Designing a minibinder against STT3A

The site on STT3A, a catalytic subunit of the oligosaccharyltransferase, posed a mixed chemical problem. A binder had to cover nonpolar side chains on helices, satisfy the backbone groups of a strand edge, and meet loops in which aromatic and acidic residues lay side by side. The starting point was a 78-residue minibinder. Nothing was tested at the bench: all structures and effects on binding came from a model.

Target sequence: TSCCIIASLIGKAMSSTEEKAYEIMRNLGVDYVLVIFGGMIGYSGDDINKFLWMVRIAEGEHPNDIKESRYFTPQGEFRVDSAGSPVLLNCLMYKMCYYRFGEVQHSYNTPGGYDRTRNVEIGNKNVKFTHLEEAYTTEHWLVRIYKVKDLVNRVRSSNSLRHVFTKKRLSSRKSYGSKKRGNIRNKLTVIKGKRPNKKKGKKSNKS

Starting binder: MSERIRELIDRLSEESDEERAEEIIEELNRLSGAGQEVIFLVGRRLLMLTPGGFVEEEIPDLDPRSFRRALARLFARA

Backbone model:
Amino acid sequence: TSCCIIASLIGKAMSSTEEKAYEIMRNLGVDYVLVIFGGMIGYSGDDINKFLWMVRIAEGEHPNDIKESRYFTPQGEFRVDSAGSPVLLNCLMYKMCYYRFGEVQHSYNTPGGYDRTRNVEIGNKNVKFTHLEEAYTTEHWLVRIYKVKDLVNRVRSSNSLRHVFTKKRLSSRKSYGSKKRGNIRNKLTVIKGKRPNKKKGKKSNKS
Amino acid sequence: MSERIRELIDRLSEESDEERAEEIIEELNRLSGAGQEVIFLVGRRLLMLTPGGFVEEEIPDLDPRSFRRALARLFARA
Repeated sequence: TSCCIIASLIGKAMSSTEEKAYEIMRNLGVDYVLVIFGGMIGYSGDDINKFLWMVRIAEGEHPNDIKESRYFTPQGEFRVDSAGSPVLLNCLMYKMCYYRFGEVQHSYNTPGGYDRTRNVEIGNKNVKFTHLEEAYTTEHWLVRIYKVKDLVNRVRSSNSLRHVFTKKRLSSRKSYGSKKRGNIRNKLTVIKGKRPNKKKGKKSNKS
Repeated sequence: MSERIRELIDRLSEESDEERAEEIIEELNRLSGAGQEVIFLVGRRLLMLTPGGFVEEEIPDLDPRSFRRALARLFARA
């Protein structure tokens, strides 16, 4: 169904490099992406702890593009530190969670980028964005919001997927809850068009 | 919808203090269980990936109060 297709594309975007994710998100008409990040305060219910589930959904529909094993070390470990898989350390989910986190020191005698949820120093402290930009991060970094840039002069091969998926976009809007960083804006393009473990047994509090 | 979740949705909608808003979001996220994932905004629609696919909520007006209520309802549906 279209529901399964959309879900797999979302998972694929989060599992992919920024450039590939950008193409997916633009074709789906995505304006902003929000992630829950617990590494600043030690909260374990964050999105990177749930990431392998997204990888599996993506792999289910895109098995030639996404392989869950690529996100693990050869020893079978899911690691966010310097020993972690290069695929993991450079995917969109990782970048959104850890952007600027290498600059965070919990005290002046500690290395920057210490993740209090995973209890390690992160492995990629030089996250850069070219296709997305940080729109808002809450005071304790629990909520991080990124804008999908409107890169003008970009040629698209088709708008049919966006047309099926979304209606005409709304005009620009201020960022919700993001008073310090300015507005979350709906994206307008020149052409309207309008976005999976081992951890499958993760604990759930829902009844 | 449980009484607690309803209370948290209303509180988040009206909360002006960012630290308290973060605390409410954390609790909603924890109460929703293990299923919610990253959230996309597509026009006036918030989309959240869950194990069964995705769920969505419309934001009737693009203002912080409506956004926060829609966000809270997304977490409640997971």

Round 1. Glu22Gln + Pro51Val + Phe67Tyr gave a far poorer predicted binder, and the starting design was kept. In the binder's second helix, Glu22 had hydrogen-bonded to target Thr138, His140 and the loop backbone from His140 to Leu142. An amide may suit that site less than a carboxylate, but the variant could not be placed reliably, and the other changes may have mattered too.

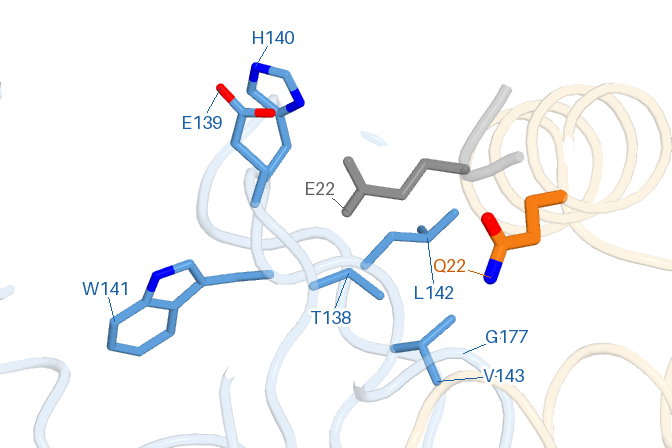
Glu22Gln near target Thr138, His140 and Leu142, with the old side chain gray, the new one orange and target residues blue. Here and below, any dashes link polar atoms that lie close in one sampled model; a bond that most other predictions lack is treated as absent in the text.

Round 2. With Glu37Asp + Ile39Thr + Arg45Pro, predicted affinity decreased sharply. Binder Glu37 had lain against target Lys50, Trp53 and Met54, while Ile39, in the first strand, paired with and touched target Leu34. Threonine offers less nonpolar surface, and proline can disrupt a strand, but no dependable complex emerged to test either explanation. The changes were dropped.

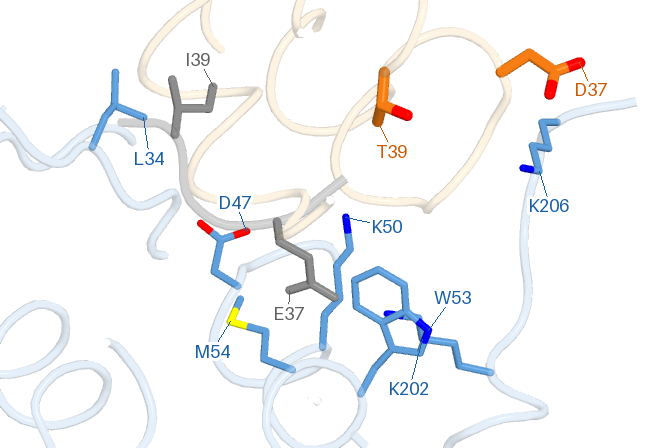
Glu37Asp + Ile39Thr near target Leu34, Asp47, Lys50 and Trp53.

Round 3. Leu62Val was predicted to boost binding, and the variant became the best design so far. This binder loop residue lost its contact with target Tyr176 and found no lasting replacement. The binder also shifted position, but the contacts did not explain the gain.

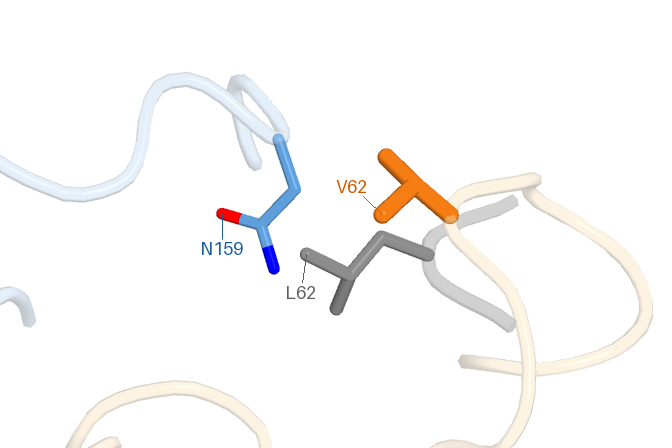
Leu62Val near target Asn159.

Round 4. Leu41Ile + Leu49Tyr + Pro64Leu had a positive predicted effect and were carried forward. Binder Ile41 kept the backbone hydrogen bonds to target Asp31 and Tyr32 but lost Leu161. Tyr49, in the second strand, retained target Ala7 and Ile57 but lost Ile10. In the third helix, Leu64 rested on target Val164, which proline had only grazed. Isoleucine's preference for strands or the added nonpolar contact may have helped, though neither was isolated.

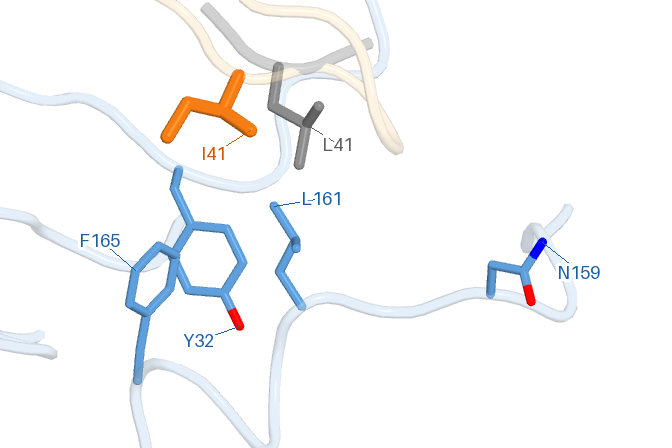
Leu41Ile near target Tyr32 and Leu161.

Round 5. Glu19His + Glu26Tyr + Ile39Met decreased predicted affinity and were not kept. Binder residue 19 traded target His140 and Lys198 for Glu139, Tyr26 added target Ile41, and Met39 reached target Ile36. As the binder moved, however, its Ile25 left target Leu142 and Val143. The new contacts perhaps failed to repay that loss of nonpolar burial.

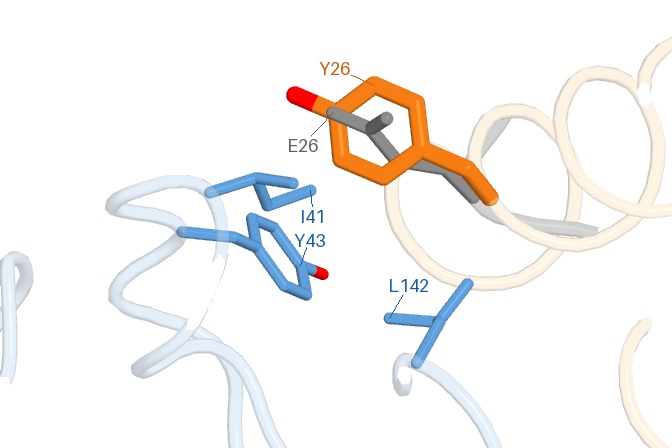
Glu26Tyr near target Ile41, Tyr43 and Leu142.

Round 6. Glu37Gln + Ile39Met + Phe40Tyr were predicted to diminish binding greatly, so the round 4 design stood. Binder Phe40 had sat among target Ile10, Met25, Val30 and Val33. A hydroxyl could be costly in such oily surroundings, but this was conjecture, since three residues changed and the binding mode was uncertain.

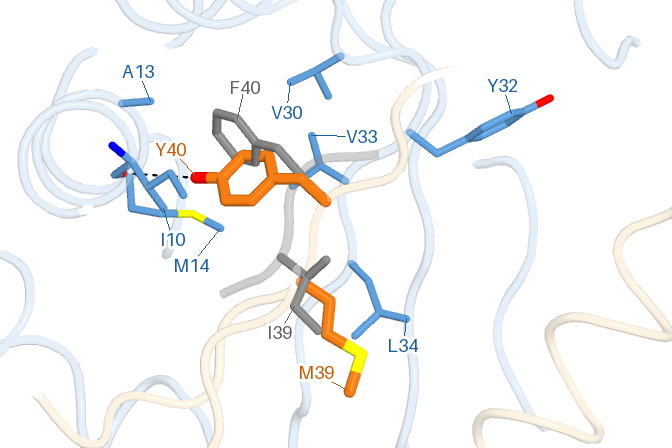
Phe40Tyr + Ile39Met near target Ile10, Val30, Val33 and Leu34.

Round 7. The predicted effect of Glu22Asn + Asn29Gln + Arg44Asn was strongly negative, and they were discarded. No trustworthy placement was found. Shorter and uncharged, binder Asn22 may have been unable to reproduce glutamate's hydrogen bonds to the target loop. Lengthening Asn29 could also have disturbed its hydrogen bond to target Tyr43.

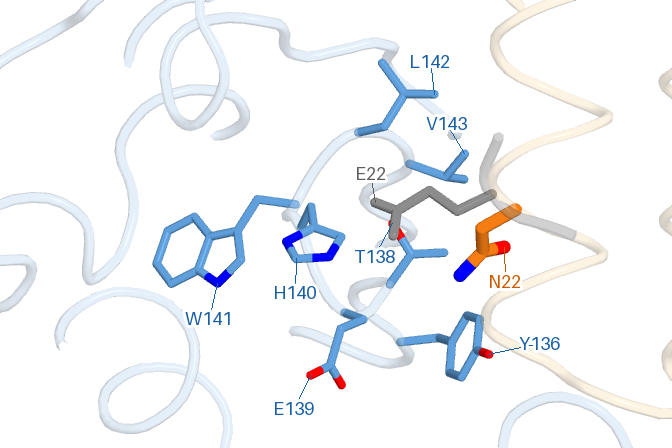
Glu22Asn near target Thr138, His140, Trp141 and Leu142.

Round 8. Ala34Val + Ile59Ala + Phe67His made a much poorer predicted binder and were set aside. Binder Ile59 had touched target Leu161, and Phe67 had touched target Phe165. Both replacements reduced nonpolar surface, possibly weakening these contacts or the binder's own core, but the model offered no credible complex to inspect.

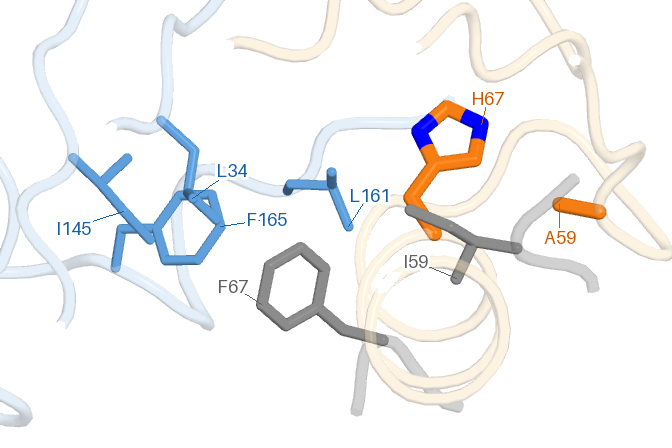
Phe67His + Ile59Ala near target Leu161 and Phe165.

Round 9. After Asn29Leu + Ile39Val + Tyr49Leu, predicted affinity increased greatly, giving a new best design so far. Binder Leu29 gave up asparagine's side-chain hydrogen bond to target Tyr43, but bonded to it through the backbone and nestled against target Ile36, Tyr43 and Leu142. Val39 preserved the pairing with target Leu34. The restored Leu49 regained target Ile10 and added Trp53. Fuller burial of two nonpolar patches was a plausible cause, although the credit belonged to the set.

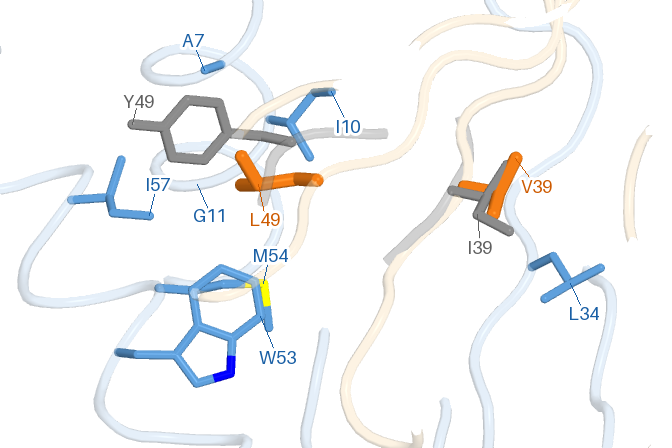
Tyr49Leu + Ile39Val near target Ala7, Ile10, Leu34, Trp53 and Ile57.

Round 10. Asp61Glu left predicted affinity essentially unchanged and was not adopted. Neither acid held a contact with the target from this binder loop, so the extra methylene probably had little to act on.

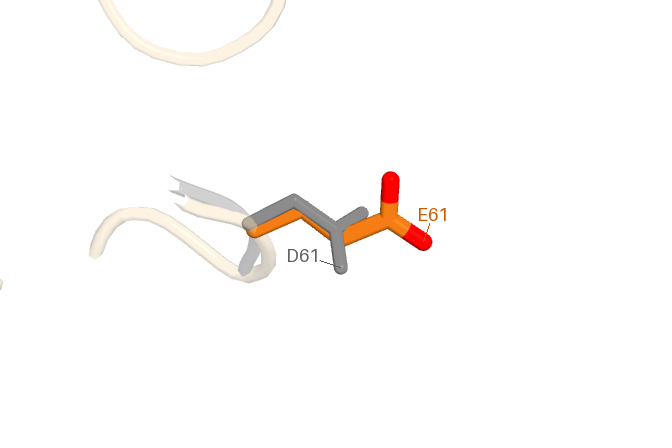
Asp61Glu, with no target residue near enough to be drawn.

Round 11. Glu19Gln + Glu58Tyr + Phe67Tyr were predicted to diminish binding severely and were rejected. Binder Glu19 had only brushed target Glu139, Phe67 had lightly met target Leu34 and Ile145, and Glu58 had no regular partner. These sparse contacts did not explain why the complex became so uncertain.

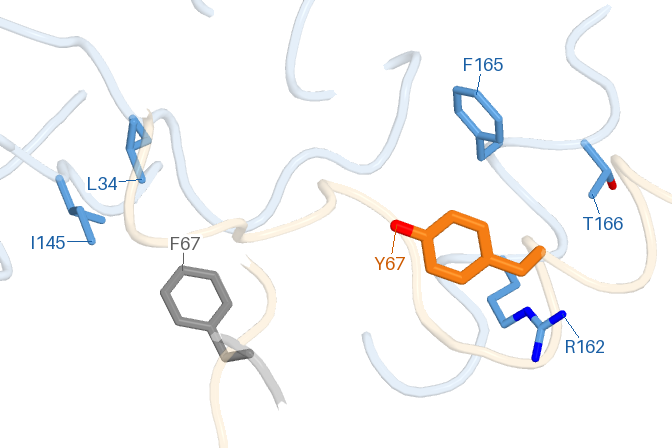
Phe67Tyr near target Leu34, Ile145 and Phe165.

Round 12. Arg45Tyr alone produced a far poorer predicted binder, leaving the round 9 design in place. Neither side chain engaged the target steadily from the binder's second strand. Yet the binder shifted, and its Leu29 and Arg30 lost their backbone hydrogen bonds to target Tyr43. The effect therefore seemed indirect.

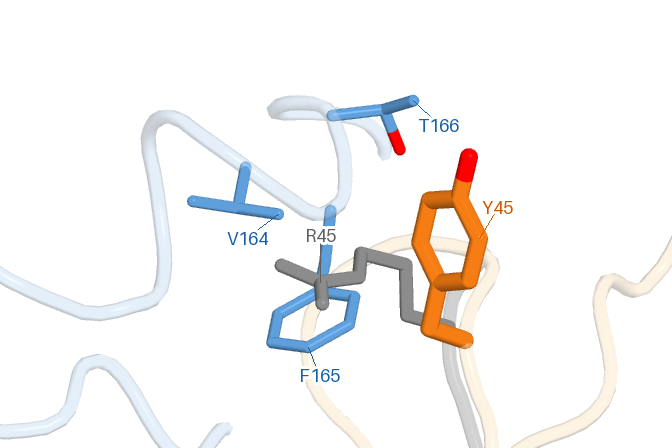
Arg45Tyr near target Val164, Phe165 and Thr166.

Round 13. For Arg44Lys the predicted effect was neutral, and arginine stayed. The change preserved the positive charge at a binder loop position with no persistent target contact. Binder Ile25 lost its contact with target Leu142, apparently at little cost.

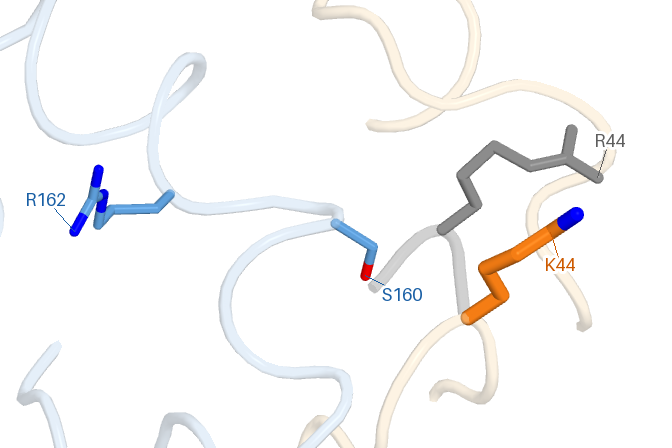
Arg44Lys near target Ser160 and Arg162.

Round 14. Leu29Asn + Ile41Leu + Thr50Gly brought a large decrease in predicted affinity and were dropped. Binder Asn29 recovered its side-chain hydrogen bond to target Tyr43 but lost target Ile36 and Leu142, while Glu22 lost its bonds to the backbone of target Trp141 and Leu142. Leu41 kept its strand pairing, and Gly50 may have loosened the second strand. The result agreed with round 9 in suggesting leucine at position 29, again without isolating it.

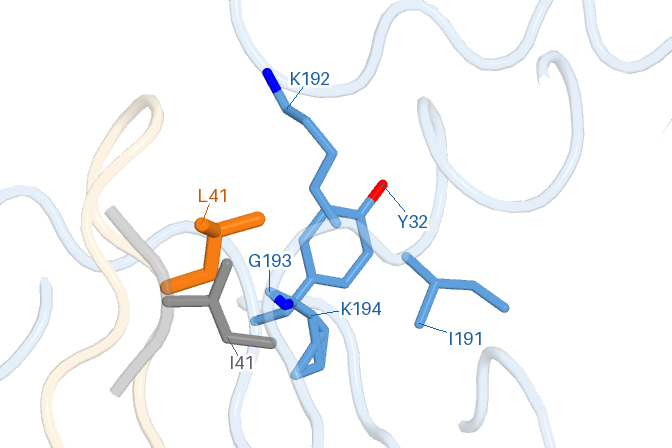
Ile41Leu near target Tyr32.

Round 15. Glu26Trp was neither a better nor a poorer predicted binder, and glutamate was retained. The indole on the binder's second helix kept target Ile41 and Leu142 and added Tyr43. A larger side chain and an extra contact thus brought no evident benefit.

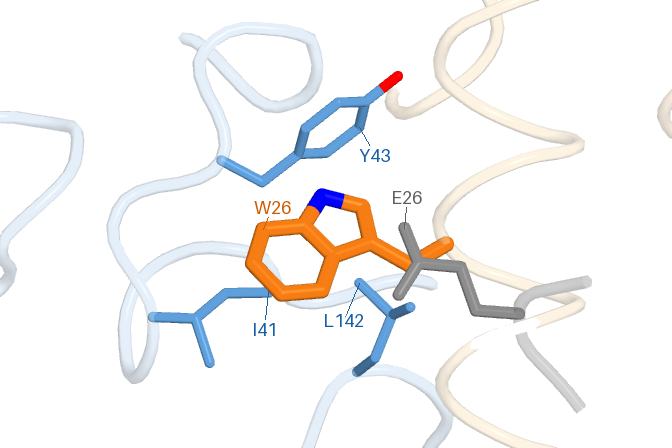
Glu26Trp near target Ile41, Tyr43 and Leu142.

Round 16. Glu26Ile + Arg44Trp + Pro51Ala had a strongly negative predicted effect and were not kept. Binder Glu26 had touched target Ile41 and Leu142, and Pro51 had rested on target Trp53. Losing two charges and a loop-stiffening proline may have unsettled the binder, but without a reliable structure the cause remained open.

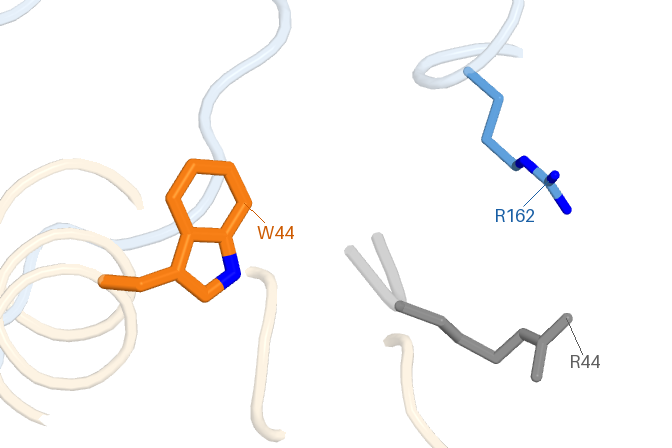
Arg44Trp near target Arg162.

Round 17. Pro51Leu decreased predicted affinity, so proline stayed. Leucine still touched target Trp53, but binder Ile25 lost target Leu142 and Val143, and Arg30 lost its backbone hydrogen bond to target Tyr43. Despite some nonpolar gains elsewhere, proline's rigid ring may have held the binder in a more favorable shape.

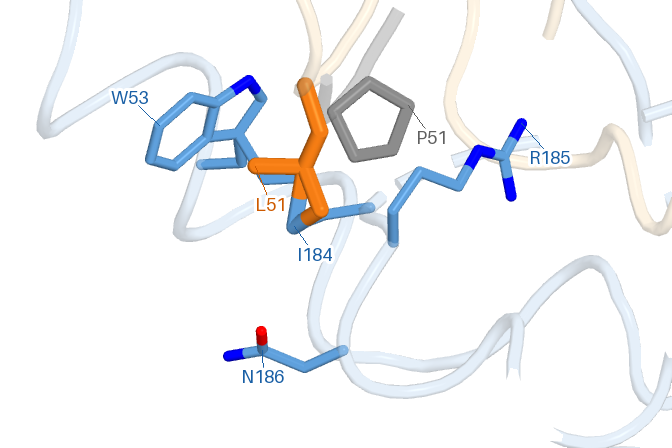
Pro51Leu near target Trp53.

The best design overall came from round 9. It carried Asn29Leu + Ile39Val + Leu41Ile + Leu62Val + Pro64Leu, had a confidently modelled interface, and was a far better predicted binder than the start.

Final binder: MSERIRELIDRLSEESDEERAEEIIEELLRLSGAGQEVVFIVGRRLLMLTPGGFVEEEIPDVDLRSFRRALARLFARA

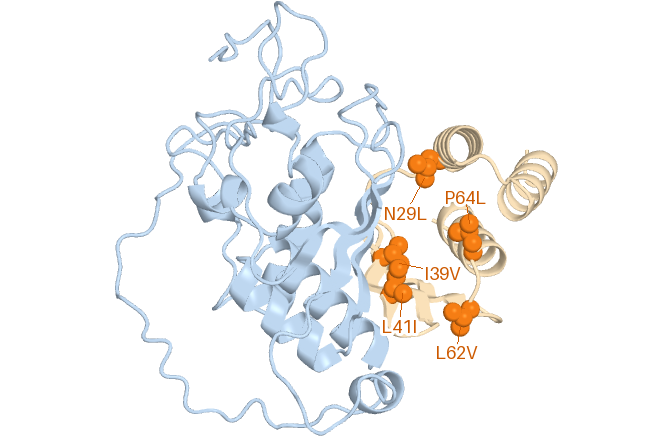
The final complex, with the target pale blue, the binder pale orange and side chains differing from the start as orange spheres.

For this target, the predictions favored a binder strand whose Val39 and Ile41 paired with the backbone of target Leu34, Tyr32 and Asp31. Binder Val38, Phe40, Leu49 and Phe54 supplied nonpolar side chains around target Ile10 and its helical neighbors, and Pro51 lay against target Trp53. On the binder's second helix, the favored pattern was a carboxylate at 22 for the target loop from Thr138 to Leu142, with aliphatic residues at 25 and 29 covering target Leu142, Val143, Ile36 and Tyr43. Nearby binder backbone groups hydrogen-bonded to that tyrosine.

The predictions argued most directly against tyrosine at binder position 45 and leucine at 51, and gave no reward for tryptophan at 26. Amides at 22, methionine or threonine at 39, tyrosine at 40 and more polar rings at 67 also appeared only in poorer predicted binders, though always alongside other changes, so they warranted caution rather than firm rules.